Substitutions in a minibinder against hypoxanthine phosphoribosyltransferase

The target is a bacterial hypoxanthine phosphoribosyltransferase: MLYTAQDISERVSSLARQISDDYRDSRPILIGVQRGFICFMADLIRQIAVPLDIDFMTISYYSGSNASMVRITKDMDLEVAGRDVLLVEDIVDTGITLNYLLNHLRSKNPASLKVCTLLDRKVRRLIDIKIDYVGFELPDEFVVGYGLDYHEEYRNLPFIGIPGIKETPDNKPC

The starting binder is: MTLKEELEELVKKYDGEPRDDETYRKFLKEIREIQKKYPGMPKEEMYEYLTEALFLYDKKGYYKYLLR

A model of the two together, with the target as the first chain:
Amino acid sequence: MLYTAQDISERVSSLARQISDDYRDSRPILIGVQRGFICFMADLIRQIAVPLDIDFMTISYYSGSNASMVRITKDMDLEVAGRDVLLVEDIVDTGITLNYLLNHLRSKNPASLKVCTLLDRKVRRLIDIKIDYVGFELPDEFVVGYGLDYHEEYRNLPFIGIPGIKETPDNKPC
Amino acid sequence: MTLKEELEELVKKYDGEPRDDETYRKFLKEIREIQKKYPGMPKEEMYEYLTEALFLYDKKGYYKYLLR
Repeated sequence: MLYTAQDISERVSSLARQISDDYRDSRPILIGVQRGFICFMADLIRQIAVPLDIDFMTISYYSGSNASMVRITKDMDLEVAGRDVLLVEDIVDTGITLNYLLNHLRSKNPASLKVCTLLDRKVRRLIDIKIDYVGFELPDEFVVGYGLDYHEEYRNLPFIGIPGIKETPDNKPC
Repeated sequence: MTLKEELEELVKKYDGEPRDDETYRKFLKEIREIQKKYPGMPKEEMYEYLTEALFLYDKKGYYKYLLR
């Protein structure tokens, strides 16, 4: 176990206070990126002490000749032009997906755009990117729980842990 | 050899490797070494090549959770 449910609760409460203070004169739009965000965003928004709106996006990855490898398959419904926007992520690794999403959101002309992530795995970063609110700086470990999955398993764990599942080069399923 | 070609060759080098977290960590380290060879590459161009390489590496979707 890497972060207990209590560790997560205390850190989310601290983040919510910071966000509430920073946005005290605003009505921010919090945008979640499906699906790992779900536990974090639910707990976060219930502790933010300013009026807010929520929305979310879904992305996919695909290959095509000269096509972008990252696509938004469901975009936000809300208009973000002139609004204060906070993108809520479960984890940031390479920064590739986050960079794509930030460029997309910037093109919509928000009044401000910031990033909140529960987990920041800086050791895997390939491109520089600013993250405004960080829950935990994650070591170079694969983790599950609290919305984070491995093949759609473990999302419902109340904690974040390192799974004991190992794949071998010979991989003998069945 | 171009950056694109180096990245494609690196992805091919991993074709026979398992798609687990340890192997992905090694792959990322090698990606970083290739990046160092192209310090003058514009950031947006580098982003596009890295995105393509990661997608080709994980075209079966094993690492979709980690592209973030």

All structures and outcomes here come from computation, and none has been measured.

True or false: p.Pro18Trp/p.Phe55Gln strengthens binding? Binder Pro18, in a loop, has no stable target contact, while Phe55 in helix 3 rests against target Tyr61, Tyr62, Ser63 and Met69. False; predicted binding weakens, and the starting design remains the incumbent, the best so far. The variant cannot be placed reliably on the target. Polar glutamine may suit that largely hydrophobic patch poorly, but neither substitution is tested alone.

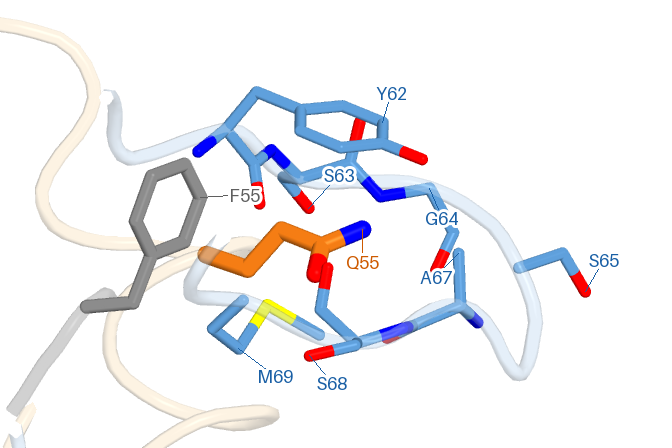
Binder p.Phe55Gln, overlaid on the earlier pose near target Tyr62, Ser63 and Met69, with the old side chain gray, the new orange and target residues blue. Each close-up shows one of several predicted models, with close polar atoms joined by dashes; the text counts only contacts that most of the models share.

What is the net effect of p.Pro18Gly/p.Asp21Asn? Besides the loop proline, this replaces binder Asp21 in helix 2, which forms a salt bridge with target Arg124 and touches Phe142. No net effect is predicted, so the incumbent stays. Asn21 hydrogen-bonds to Arg124, which may partly replace the ion pair.

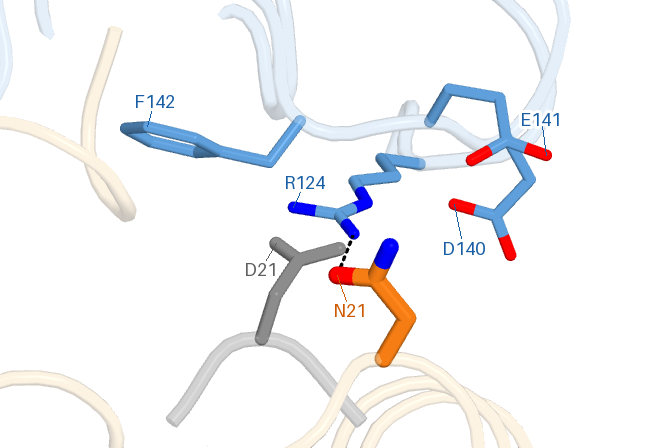
Binder p.Asp21Asn beside target Arg124 and Phe142.

Can p.Tyr47Ser be regarded as beneficial? Binder Tyr47 in helix 3 lies against target Asn99 and Ile127. Yes, it is predicted to help and is carried forward. Ser47 still touches Ile127, and binder Lys43 now reaches target Ile127 and the Asp128 backbone. A smaller side chain probably lets the helix settle better against this loop.

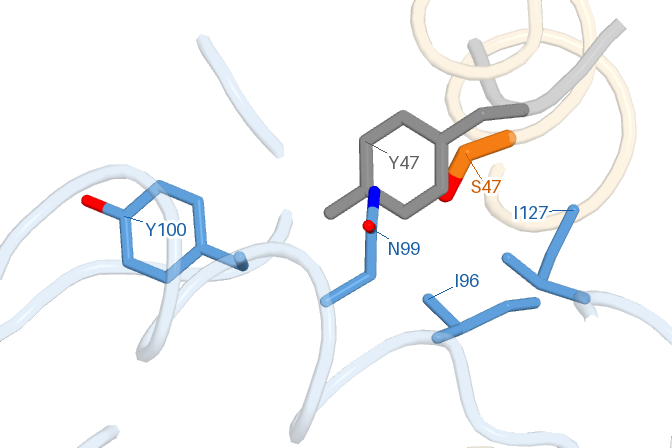
Binder p.Tyr47Ser beside target Asn99 and Ile127.

How would you characterise the effect of p.Tyr62Glu? The binder's loop residue Tyr62 contacts target Tyr150 and His151, hydrogen-bonding to the latter. Favourable: modelled binding improves, and this variant becomes the incumbent. Glu62 keeps both contacts and hydrogen-bonds to both residues, suggesting that a carboxylate suits these polar rings.

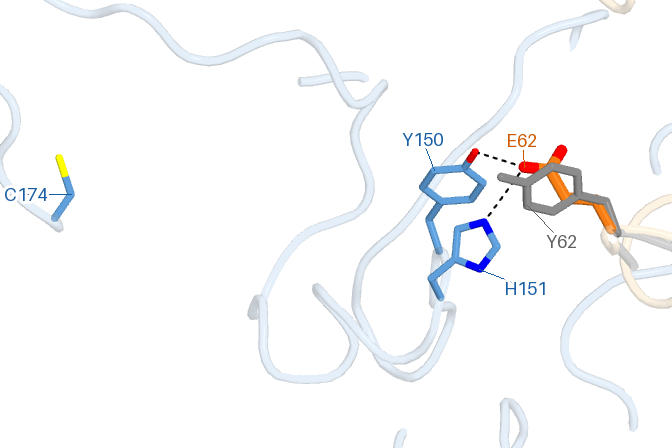
Binder p.Tyr62Glu near target Tyr150 and His151.

What is the binding outcome of p.Phe55Leu? In the incumbent, binder Phe55 touches target Tyr61, Tyr62 and Ser63. Predicted binding is about unchanged, and the variant is set aside. Leu55 meets target Met69 instead, perhaps trading one packing surface for a comparable one.

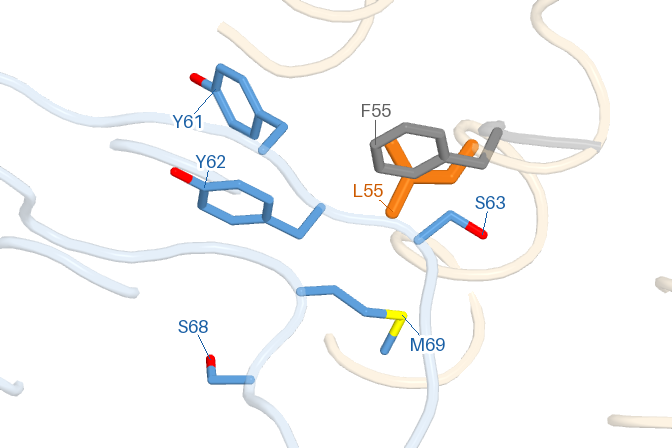
Binder p.Phe55Leu near target Tyr61, Tyr62, Ser63 and Met69.

How does p.Arg68Ile affect complex formation? The binder's last residue, Arg68, touches target Ile91, pairs with Asp93, sits near positive Arg121 and makes backbone hydrogen bonds with Asp93 through Gly95. Complex formation is predicted to be essentially unaffected, so arginine stays. Ile68 loses the salt bridge but keeps the packing and the backbone bonds to Asp93 and Thr94. Lost attraction and relieved repulsion may cancel.

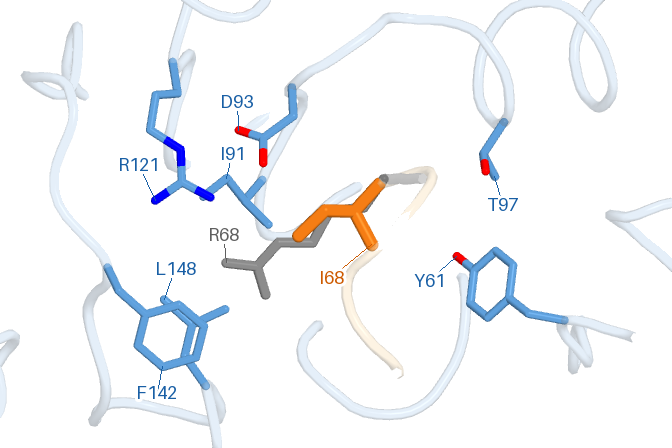
Binder p.Arg68Ile among target Ile91, Asp93 and Arg121.

True or false: p.Arg25Lys strengthens binding? Binder Arg25 in helix 2 forms a salt bridge with target Asp140. False; computed binding is essentially unchanged, and the incumbent stands. Lys25 touches Asp140 without the bridge and lies near positive target Arg124, so that bridge appears dispensable.

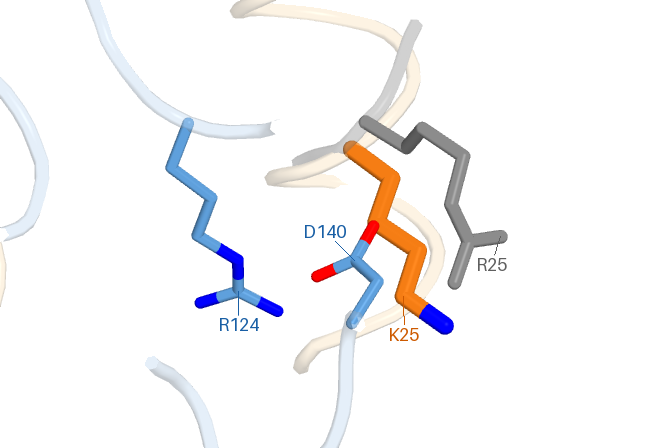
Binder p.Arg25Lys beside target Arg124 and Asp140.

What is the net effect of p.Gln35Met/p.Leu66Val? Binder Gln35 in helix 2 hydrogen-bonds to the backbone of target Leu126, and the backbone of binder loop residue Leu66 bonds to target Thr94. A net loss in binding is predicted, and the pair is dropped. Met35 only leans on Leu126, Val66 scarcely reaches Thr94, and binder Glu62 loses its hydrogen bonds. Lost polar contacts may be responsible, though neither substitution can be singled out.

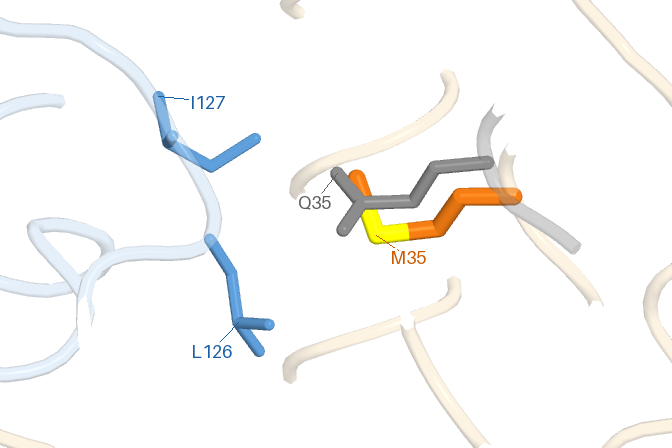
Binder p.Gln35Met beside target Leu126 and Ile127.

Can p.Ser47Tyr be regarded as beneficial? Binder Ser47 touches only target Ile127. No, it is predicted to be strongly detrimental, and serine stays. Tyrosine adds contact with target Asn99 and a hydrogen bond to the Asp128 backbone, but binder Lys43 loses its hold on that loop and binder Leu50 leaves target Leu126. The bulky ring seems to gain contacts at its neighbours' expense.

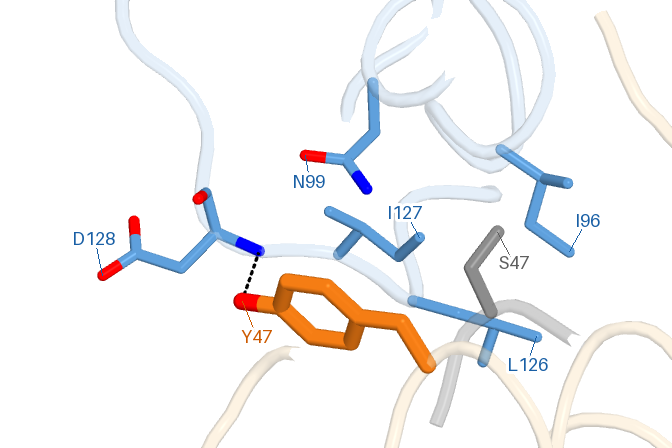
Binder p.Ser47Tyr near target Asn99, Ile127 and Asp128.

How would you characterise the effect of p.Glu8Arg/p.Phe55Leu? Binder Glu8 in helix 1 has no lasting target contact, and Phe55 still meets target Tyr61, Tyr62 and Ser63. Favourable: predicted binding improves, and both substitutions are kept. Leu55 now spans target Tyr61, Ser63 and Met69. Leucine alone is neutral on the same incumbent, which implies that Arg8 contributes, alone or with it. Arg8 makes no stable contact that would explain how.

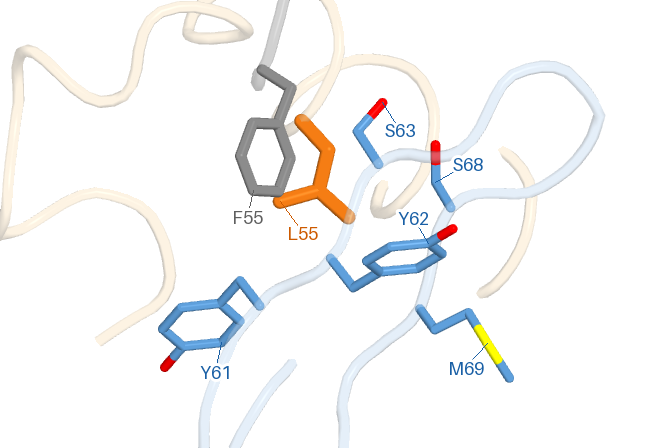
Binder p.Phe55Leu beside target Tyr61, Ser63 and Met69.

What is the binding outcome of p.Lys43Asn/p.Leu67Val? Binder Lys43 in helix 3 engages target Ile127 and the Asp128 backbone. Binder Leu67, in the terminal loop, nestles against target Tyr61 and Ile96, its backbone bonding to Thr97. Predicted binding is severely impaired, and the incumbent stays. Asn43 keeps lysine's contacts, whereas Val67 loses Ile96 and bonds to target Thr94 instead of Thr97. This points tentatively to valine's shorter reach, but the substitutions are not separated.

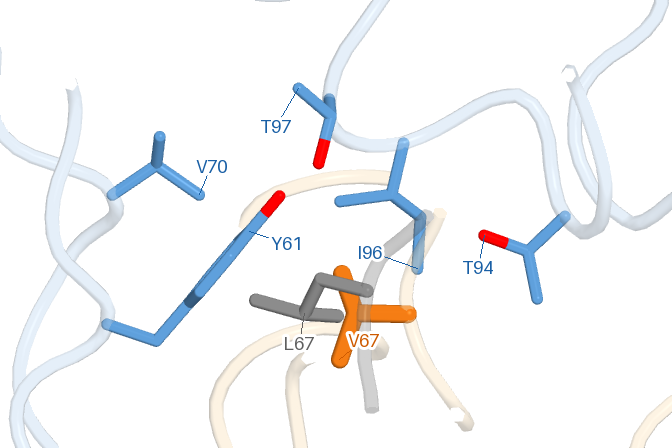
Binder p.Leu67Val among target Tyr61, Thr94, Ile96 and Thr97.

How does p.Ser47Thr affect complex formation? Binder Ser47 again starts against target Ile127. The prediction shows little change, so serine is retained. Thr47 makes the same contact, consistent with a site that accommodates small side chains better than a large ring.

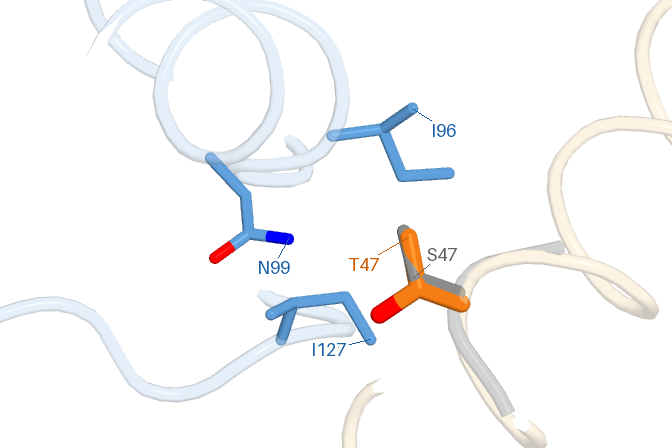
Binder p.Ser47Thr near target Ile96, Asn99 and Ile127.

True or false: p.Leu28Ser/p.Gln35Met strengthens binding? Binder Leu28 in helix 2 sits against target Thr94, Arg124 and Leu126, while binder Gln35 bonds to the Leu126 backbone. False; modelled binding weakens, and neither is kept. Ser28 only grazes Leu126, and Met35 touches it without a hydrogen bond. Lost hydrophobic packing is a plausible cause, though Met35, present in both this and an earlier losing pair, may also matter.

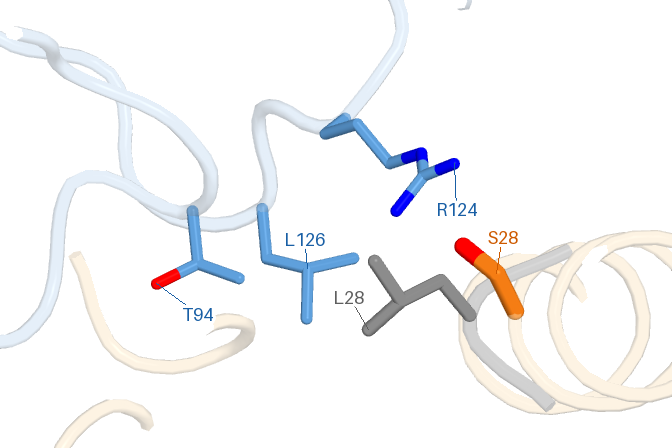
Binder p.Leu28Ser among target Thr94, Arg124 and Leu126.

What is the net effect of p.Arg32Lys? Binder Arg32 in helix 2 hydrogen-bonds to the backbone of target Val123 and touches Leu126. No net effect is computed, and arginine stays. Lys32 reproduces both contacts, so either long, positive hydrogen-bond donor seems adequate.

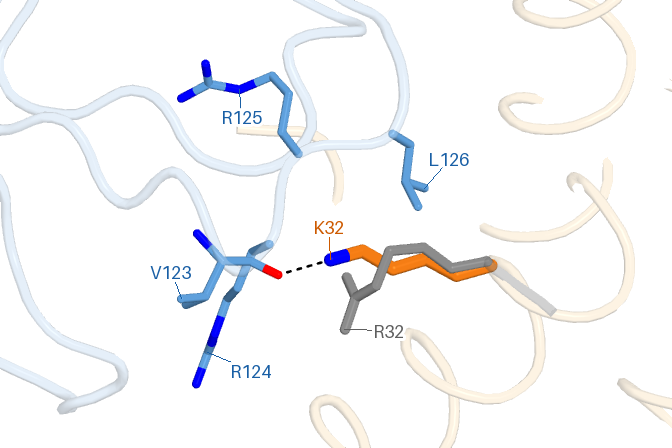
Binder p.Arg32Lys beside target Val123 and Leu126.

Can p.Leu55Phe/p.Glu62Tyr be regarded as beneficial? Binder Leu55 touches target Tyr61, Ser63 and Met69, while binder Glu62 has no persistent contact in this incumbent. No, it is predicted to be detrimental and is discarded. Phe55 exchanges target Tyr61 for target Tyr62, and the binder's restored Tyr62 meets target Pro169. The result agrees with the earlier gain from glutamate, although the contacts do not clearly explain it.

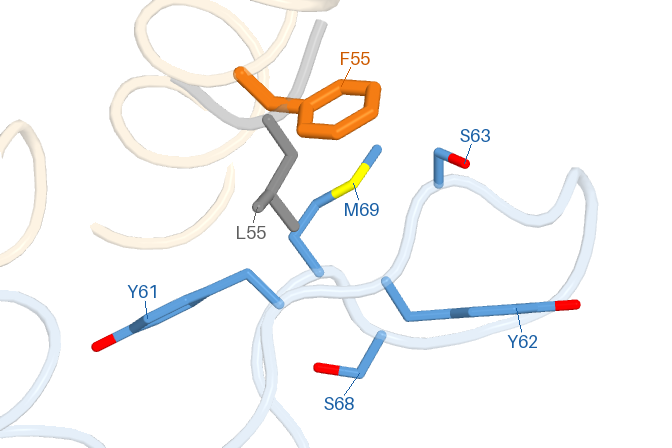
Binder p.Leu55Phe near target Tyr61, Tyr62 and Met69.

How would you characterise the effect of p.Tyr65Met? Binder loop residue Tyr65 lies against target Phe142 and Tyr150 and hydrogen-bonds to Asp149 and the His151 backbone. Unfavourable: predicted binding suffers, so tyrosine remains. Met65 touches target Ile91 and Phe142 but makes neither hydrogen bond. This site apparently rewards an aromatic ring bearing a hydroxyl over hydrophobic bulk alone.

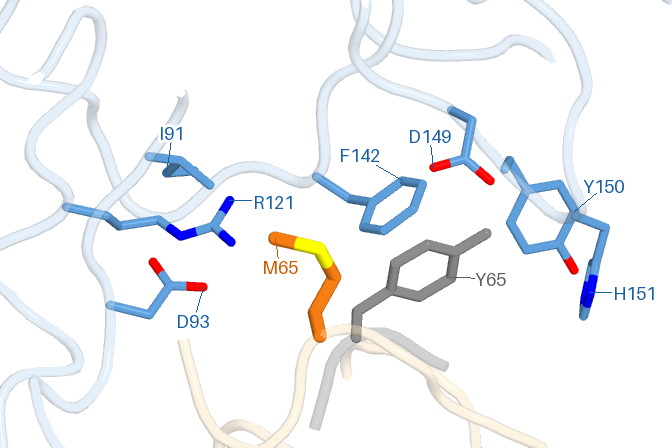
Binder p.Tyr65Met among target Phe142, Asp149, Tyr150 and His151.

What is the binding outcome of p.Glu44Lys? Binder Glu44 in helix 3 hydrogen-bonds to target Asn99 and Asn103. Impaired binding is predicted, and glutamate stays. Lys44 finds no stable partner, probably because its charged amine cannot accept hydrogen bonds from the two amides as a carboxylate can.

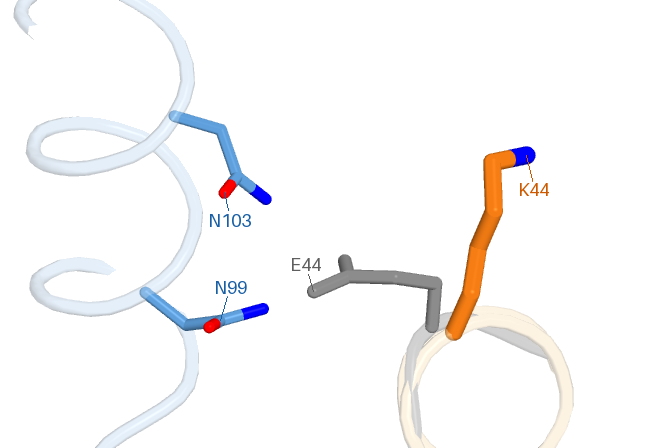
Binder p.Glu44Lys near target Asn99 and Asn103.

The best design overall carries p.Glu8Arg/p.Tyr47Ser/p.Phe55Leu/p.Tyr62Glu. It is predicted to be far better than the starting binder, and its interface is modelled with confidence. Its sequence is: MTLKEELRELVKKYDGEPRDDETYRKFLKEIREIQKKYPGMPKEEMSEYLTEALLLYDKKGEYKYLLR

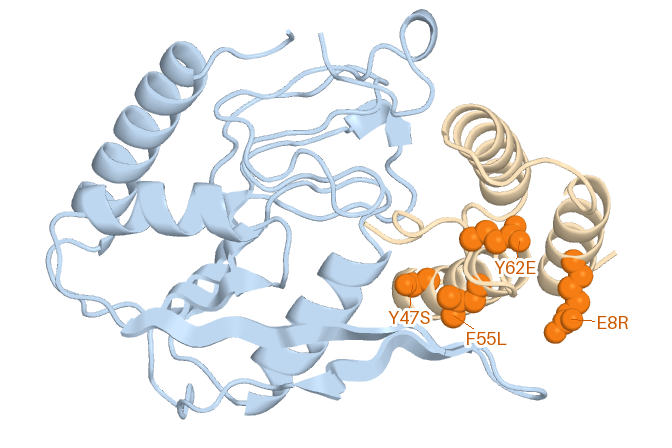
The whole final complex, with the target pale blue, the binder pale orange and side chains that differ from the start as orange spheres.

The predictions favour a binder that holds the target stretch from Val123 to Asp128 with two helices. Hydrophobic binder Leu28, Ile31 and Leu50 gather around target Leu126, while donors at binder positions 32, 35 and 43 bond to the target backbone. Binder position 47 does best small, as serine or threonine, and position 44 as a hydrogen-bond acceptor for target Asn99 and Asn103.

Toward its end, the favoured binder has Tyr65 for packing and hydrogen bonding, Leu67 against target Tyr61 and Ile96, and a hydrophobic residue at 55. Glu62, and Arg8 together with Leu55, are also favoured, although the final contacts do not fully explain why. The binder's salt bridges at 21, 25 and 68 each appear replaceable. The predictions argue against tyrosine at 47, lysine at 44 and methionine at 65, and, on the evidence of paired substitutions only, against glutamine at 55, methionine at 35 and shortening the leucines at 28, 66 and 67.